Scientist: The target is a serine/threonine protein kinase from Streptomyces, possibly just one domain of it: MPPEGWRRDVKTGSEVHYTSPDAAQELAAKSSLARDDLMDSWQKSEENAQQGQQYRKIRLERTTFRGHPAVVWEYTFTLQGAPWHARLLGFTVEGKSYQINTWYWPDMEAEALQTYEKVRDTFTVL

The starting design is a 94-residue minibinder: LSYSELTKEEKELYKKAFRMMIKAYDEGAKDLKKVLKEVYSEFINHADSKEKVRELFVDFLDTFSNAAPPASMAFLRSLDGNPSYEEVVEILEQ

The two are predicted to dock like this:
């Protein structure tokens, strides 16, 4: 769970977004049936993200998470003149896709990563 | 929808829609619901069927949410009831 005071928005059935009180951090957890290759899906998102301001890829790579096939996508961009750093993790377990994603202002990196790692490390595949 | 399943025209539609939404968000547009309706109209103008329009638009909203979450959340919060992506379509079709 993120720290107290974050705004929680539930998208019916599959996605929860948390927004920090100062709006400088976003965290999302998602689940779905694994119909598409996550790499292909995130390449689609990347092509669209390039339409925004100052998109810069750090990595978009296949990896593993807890021994499962995974993809990481890390990038930076500008929105309303503010810099954003993104770290997305998606992985597949028994035909279901899960995502644990964070976006933050660079000034909040230490706090954002601490929160992200706690959520990631306590995440339970149901 | 995977990237490889989109036609060239559908890919360009997504890029146009993304630019419309980001421009509105960056400029501080006062009526984000109106912007969503305008974007949805672009999908309607493209489509072979009502079912395809809905499929593409829902997929686009998901794509946008991964690429620009602060903007995505602003658009969704402009709508009553904090809707799912499918529910957004129902709202815009009213």

Where do they meet?

Colleague: Binder helices 1 and 3 lie against a target helix bearing K44, S45, E47, N48, A49 and Q51. Binder helix 4 meets the target's strands, at hydrophobic L79, W84 and W103 and a polar patch around R7, D9 and K11. All structures and binding effects here come from computation rather than measurement. Each mutant is built on and compared with the current lead, initially the starting design.

Scientist: Which way does binding move with D26F, D59W and Y85D?

Colleague: Sharply downward, by prediction. Binder D26 originally hydrogen-bonds to the target's Q80 backbone, D59 pairs with target K44, and Y85 bonds to target E15. The mutant cannot be placed reliably on the target, so its contacts offer no explanation.

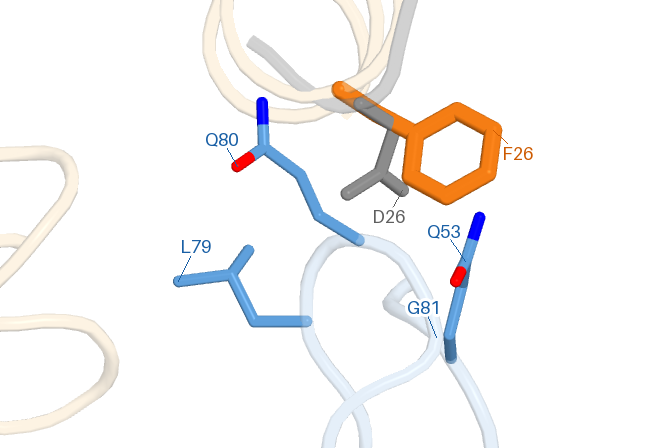
D26F near target Q53, L79 and Q80, with the old side chain gray, the new one orange and target residues blue. Only one of the repeated predictions is pictured each time, with dashes for its possible hydrogen bonds; the text counts only contacts that most of the models share.

Scientist: Does the binder do better with T63S and N82E?

Colleague: No, predicted binding is about the same. Serine replaces threonine's packing with hydrogen bonds to target S45 and N48. Glutamate trades bonds to target D9 and K11 for one to the V10 backbone, and brings negative charge near D9. Gains and losses may cancel.

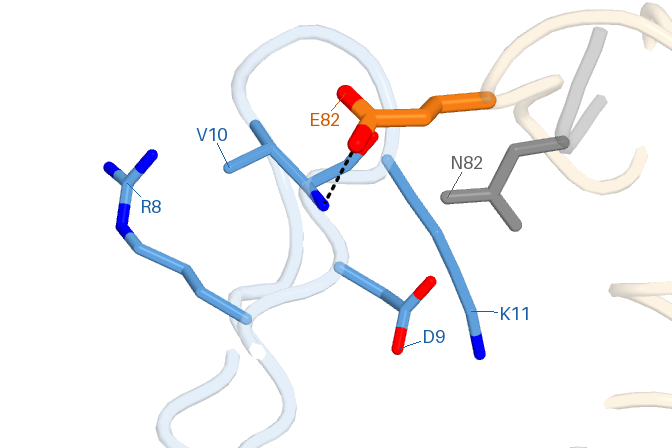
N82E beside target D9, V10 and K11.

Scientist: How would binding shift with D59Y and N66D?

Colleague: It is predicted to weaken. Binder position 59 loses its salt bridge to target K44, and tyrosine finds no lasting partner. At 66, a hydrogen bond to target K30 becomes a salt bridge, apparently without compensating. The binder's N-terminal loop also loses packing.

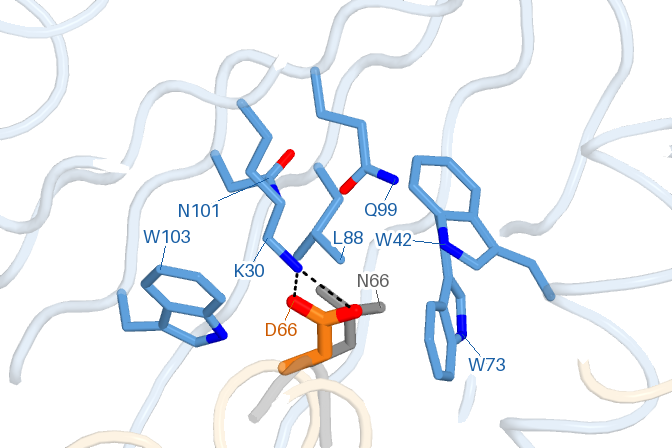
N66D among target K30, W73, L88 and Q99.

Scientist: Could I22R and N82F give a tighter hold?

Colleague: No, the modelled hold stays similar. Arginine rests against target L79, which isoleucine only grazes, and bonds to the T78 backbone. Phenylalanine exchanges asparagine's hydrogen bonds for packing on target D9, V10, K11 and H17. Binder A67 loses its backbone bond to target Y75, perhaps offsetting any gain.

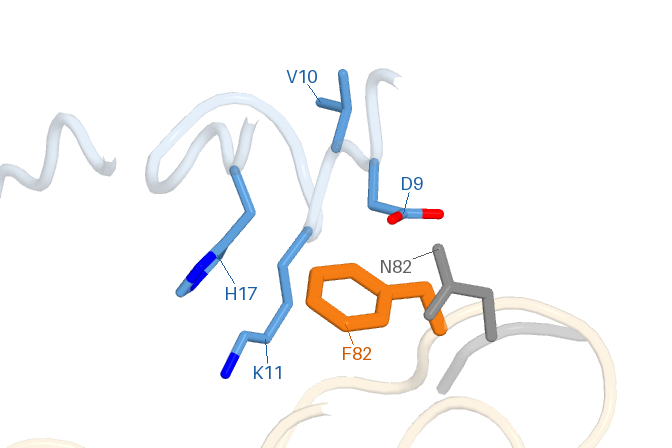
N82F beside target D9, V10, K11 and H17.

Scientist: What do you predict for target engagement with K11R, D26N and V53A?

Colleague: Stronger engagement is expected, and this mutant becomes the current lead. Binder R11 just reaches target E47, where lysine has no stable contact. N26 keeps aspartate's bond to the target's Q80 backbone, and binder position 53 stays out of contact. Such small differences don't explain the gain.

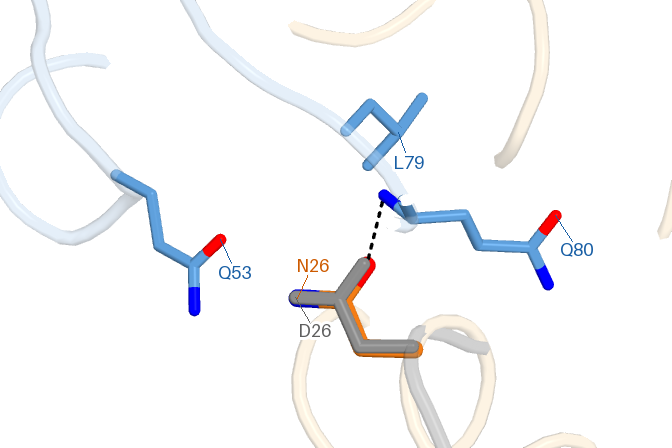
D26N near target Q53, L79 and Q80.

Scientist: Will L1E, F18L and F60I let the binder engage more strongly?

Colleague: No, far less strongly in the predictions. Binder F18 covers target N48, A49 and Q51, while the smaller leucine misses A49. Position 1 loses its backbone bond to target K44, and 60 its light touch on target N48. The salt bridge from binder D59 to target K44 also goes, so the blame may be shared.

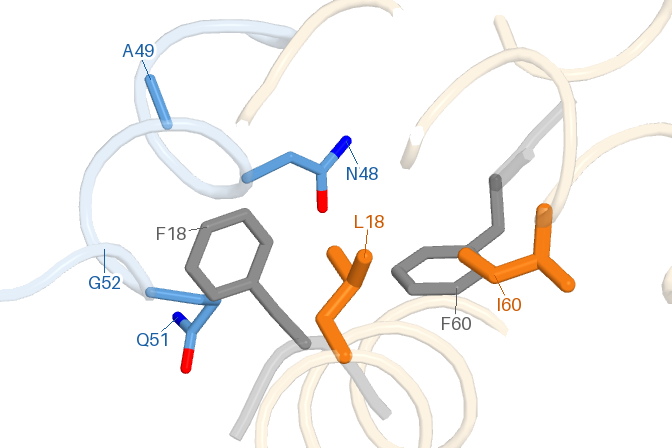
F18L and F60I by target N48, A49 and Q51.

Scientist: For F18M, A67E and R77Q, what is the direction of any change?

Colleague: Downward: computed binding deteriorates, and the binder sits differently. Position 18 leaves the target helix. Position 67 gives up target A49 and Y75 for a backbone bond to S45, with its new charge near target D36. Position 77 moves from target R7, D9 and T19 to L79. The rearrangement obscures individual effects.

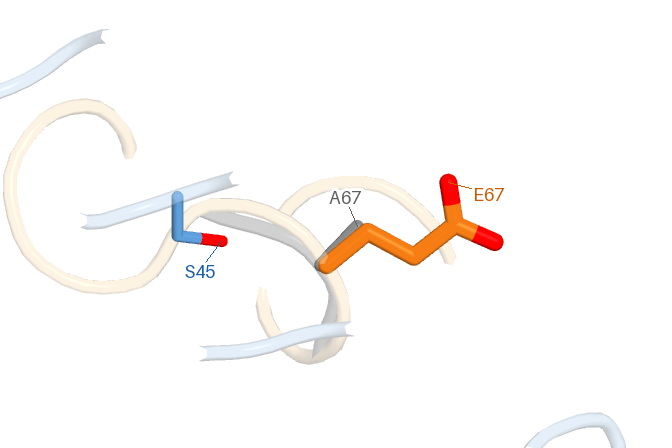
A67E near target S45, with the old binder laid onto the new pose.

Scientist: Is binding better with S4A, F18L and R19Y?

Colleague: No, it is predicted to be much worse. Leucine retains only target N48 of phenylalanine's partners, and tyrosine merely brushes target Q51, where arginine both packs and hydrogen-bonds. Binder position 4 stays peripheral. A poorer fit along the target helix is a plausible cause.

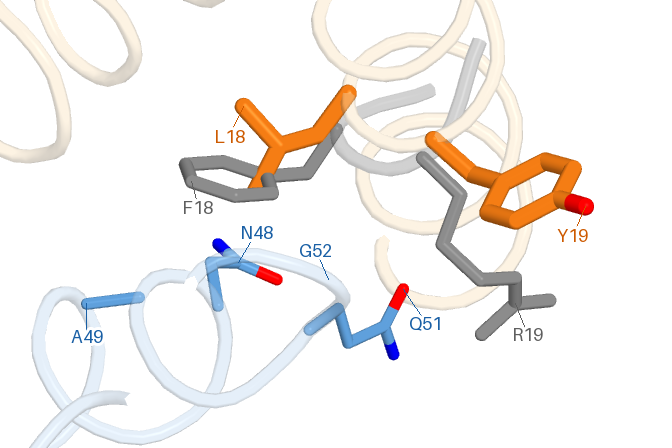
F18L and R19Y facing target N48, A49 and Q51.

Scientist: How would binding respond if the binder took on A71M and M73T?

Colleague: It would be expected to weaken. Either residue at 71 contacts target L79. At 73, short, polar threonine bonds to target E26 but loses methionine's packing against D9 and H17. Binder P70 also comes off target L79, so disturbed helix 4 packing may be responsible.

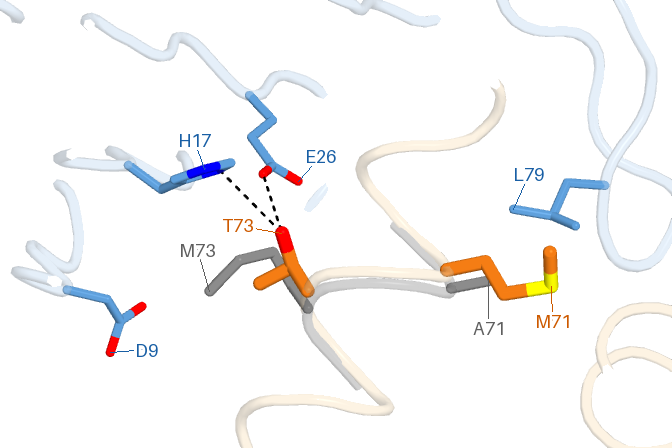
M73T and A71M with target D9, H17, E26 and L79.

Scientist: Could L6D and Y85D tighten the hold?

Colleague: Yes, the predicted hold is tighter, making this the current lead. Leucine and tyrosine lie against target K44 and K11 respectively, and the aspartates form salt bridges with those same lysines. Binder P70 also gains target F77, though the N-terminal loop sheds some contacts. Matching the lysines' positive charge may help, but neither mutation is isolated.

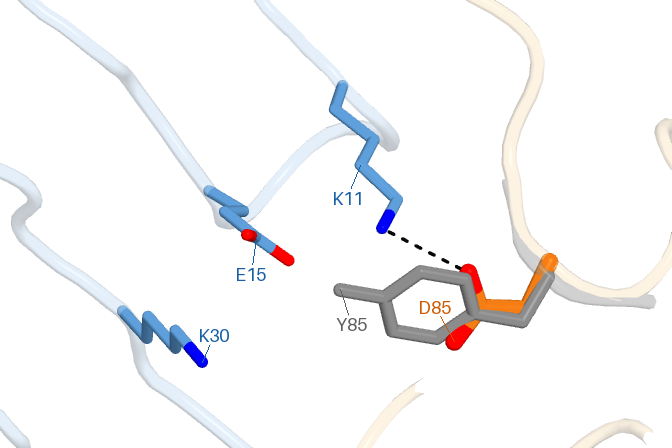
Y85D near target K11, E15 and K30.

Scientist: What consequence would T63S and P69G have for engagement?

Colleague: Stronger engagement is predicted, and both carry forward into the current lead. Serine hydrogen-bonds to target S45 and N48, where threonine only packs, which seems to suit these polar partners. Glycine gives up most of proline's contact with target W103. Since T63S brings no gain alongside N82E, it cannot take sole credit.

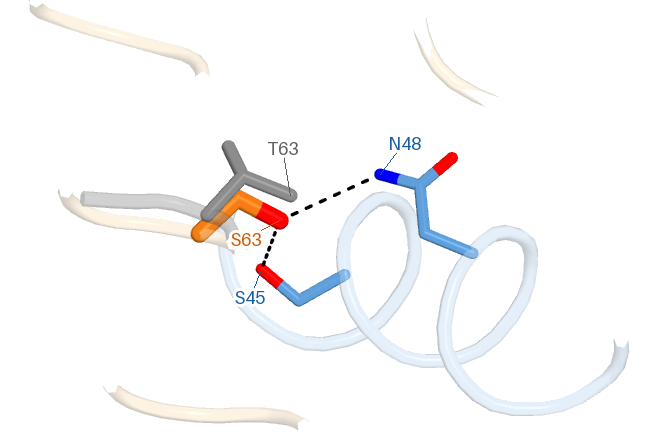
T63S beside target S45 and N48.

Scientist: Will E51K and D85Y make the binder engage more strongly?

Colleague: No, about as strongly, as modelled. Binder position 51 has no lasting target contact either way. Restoring tyrosine at 85 swaps the salt bridge with target K11 for a hydrogen bond to E15, suggesting that this bridge is replaceable. The current lead keeps D85.

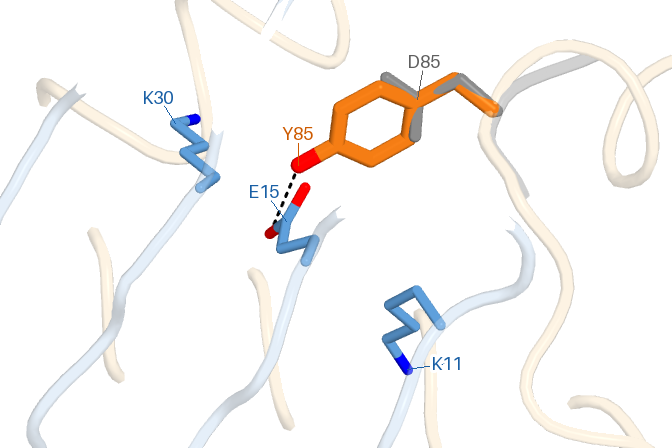
D85Y near target K11, E15 and K30.

Scientist: Which direction does binding take with just F18L and R19Y?

Colleague: Steeply downward, the predictions say. Leucine touches target N48 and Q51 instead of N48 and A49, and tyrosine loses arginine's packing and hydrogen bond at target Q51. The pair therefore appears harmful without S4A, though their shares remain unknown.

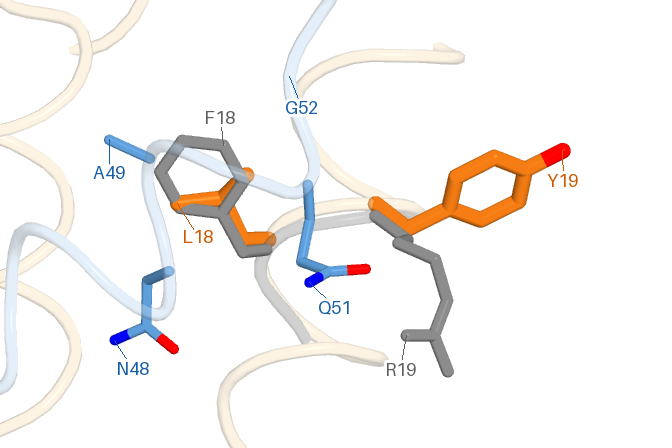
F18L and R19Y alongside target N48, A49, Q51 and G52.

Scientist: Does it bind better with G69S and R77Q?

Colleague: No, computed binding is much the same. Serine restores the packing on target W103 that glycine largely lacks, and bonds to E26. Glutamine loses arginine's links to target D9 and T19, but stays against R7 without the like charge. These effects may balance.

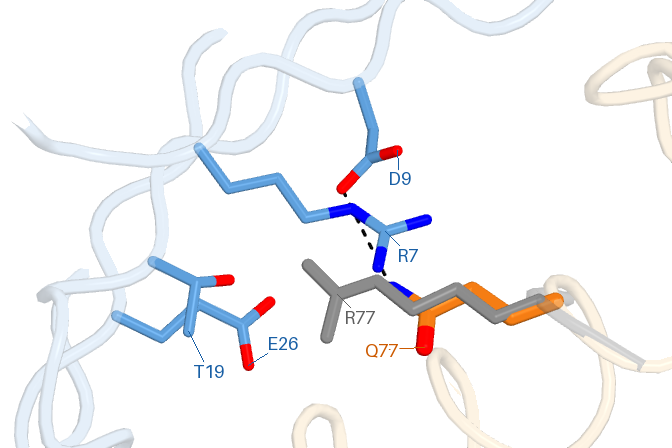
R77Q among target R7, D9, T19 and E26.

Scientist: How would K15G, N26H and A71I shift binding?

Colleague: It is predicted to weaken greatly. Glycine removes lysine's packing on target Q51 and may destabilize binder helix 1. Histidine lies against target L79 and Q80 but lacks asparagine's bond to the Q80 backbone. Isoleucine keeps alanine's contact with target L79 while binder P70 loses it, as in the A71M mutant, hinting at crowding.

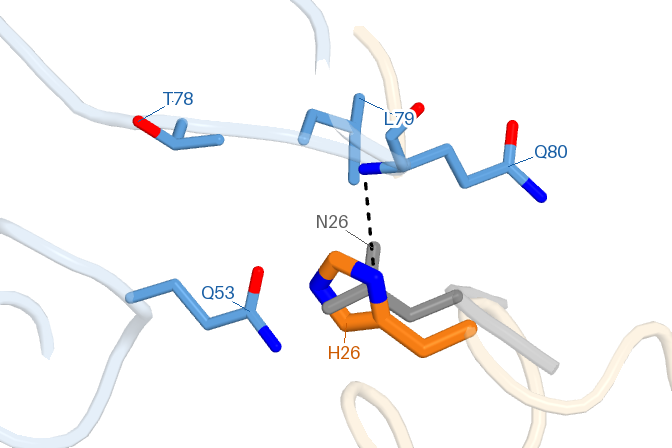
N26H near target Q53, T78, L79 and Q80.

Scientist: Could N26W and A67E give a firmer hold?

Colleague: No, the modelled hold is far looser. Tryptophan packs against target Q53 and Q80 but forfeits the bond to Q80's backbone. Glutamate leaves alanine's spot on target A49 and bonds to S45 and N48, while binder S63 loses its own bond to N48, suggesting competition. Binder D6 also loses target K44.

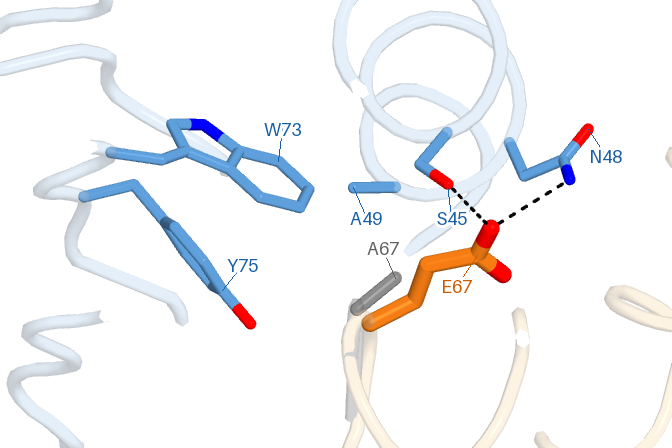
A67E among target S45, N48, A49 and Y75.

Scientist: What is the forecast for engagement with R11K and N82E?

Colleague: Weaker engagement is predicted. In the current lead, binder R11 forms a salt bridge with target E47, which lysine scarcely reaches. Glutamate at 82 makes closer contact than asparagine, bonding to the target's V10 backbone, but again sits near acidic D9. Either the lost bridge or repulsion could contribute.

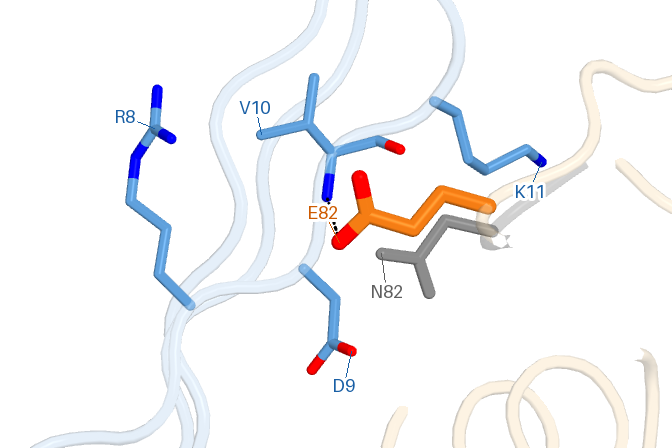
N82E next to target R8, D9, V10 and K11.

Scientist: Will D6G, M73Q and R77Q let it engage more strongly?

Colleague: No, about as strongly, by prediction. Glycine drops the salt bridge to target K44. Q73 retains methionine's packing on target H17 and E26, loses D9 and adds a bond to H17. Q77 stays against target R7 and replaces the D9 salt bridge with a hydrogen bond. Long, neutral side chains seem acceptable on this patch.

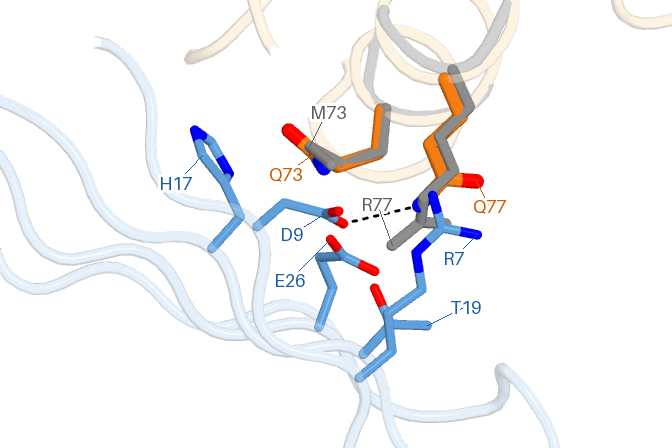
M73Q and R77Q with target R7, D9, H17 and E26.

Scientist: For F18S and A68V, does binding move up or down?

Colleague: Predicted binding stays about level. Serine loses phenylalanine's contact with target A49 but hydrogen-bonds to N48 and touches Q51. Valine reaches target L79, whereas alanine only skims Y75 and F77. Binder K15 and I22 also gain packing, which may help make up for the missing ring.

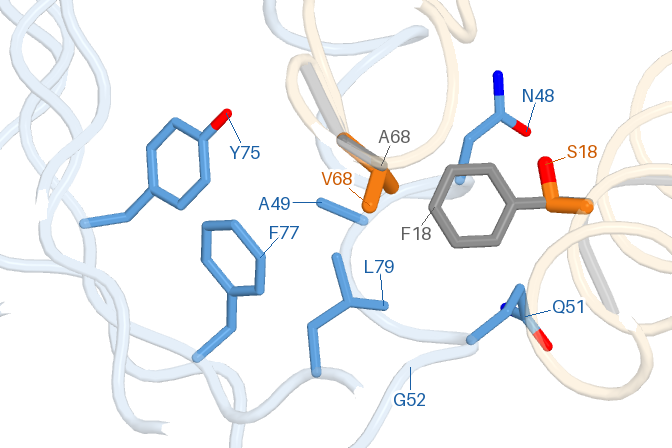
F18S and A68V with target N48, A49, Q51 and L79.

Scientist: Which design comes out best overall?

Colleague: The current lead, carrying L6D, K11R, D26N, V53A, T63S, P69G and Y85D. It is predicted to bind far better than the start, and its interface is modelled with confidence: LSYSEDTKEERELYKKAFRMMIKAYNEGAKDLKKVLKEVYSEFINHADSKEKARELFVDFLDSFSNAAGPASMAFLRSLDGNPSDEEVVEILEQ

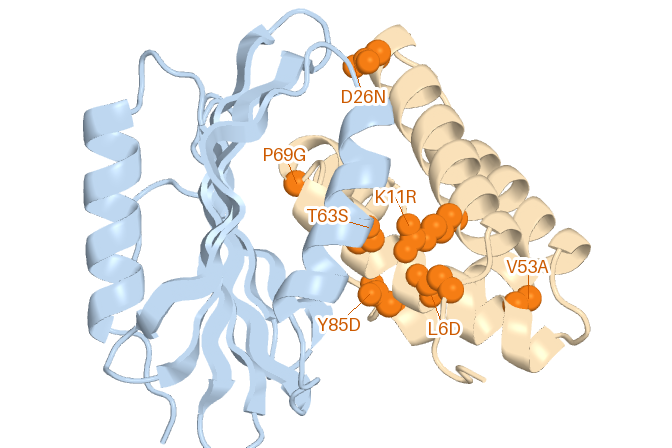
The final complex, with the target pale blue, the binder pale orange and side chains that differ from the start as orange spheres.

Scientist: So what does this target want from a binder?

Colleague: Along the target helix, the predictions favor binder R11 opposite target E47, long K15 and R19 side chains against target Q51, and F18 over target N48 and A49. Serine at 18 is tolerated together with A68V, so the ring is not indispensable. Small residues suit the binder's helix 3, with S63 bonding to target S45 and N48, and A67 tucked against target A49.

Binder Y25, P70 and A71 cover the hydrophobic patch around target L79, with glycine or serine at 69, while binder N26 bonds to the target's Q80 backbone. Binder D62, S65 and N66 supply polar partners for target K30. Aspartates at 6 and 85 complement target K44 and K11, though each appears replaceable. Against the target's polar strands, methionine or glutamine suits binder position 73, and arginine or glutamine suits 77.

The predictions disfavor binders with leucine at 18, including those paired with tyrosine at 19, as well as glycine at 15, aromatic rings at 26 or 59, glutamate at 67, larger residues at 71 or threonine at 73. All of these appear alongside other mutations, so each warning is an inference from combinations.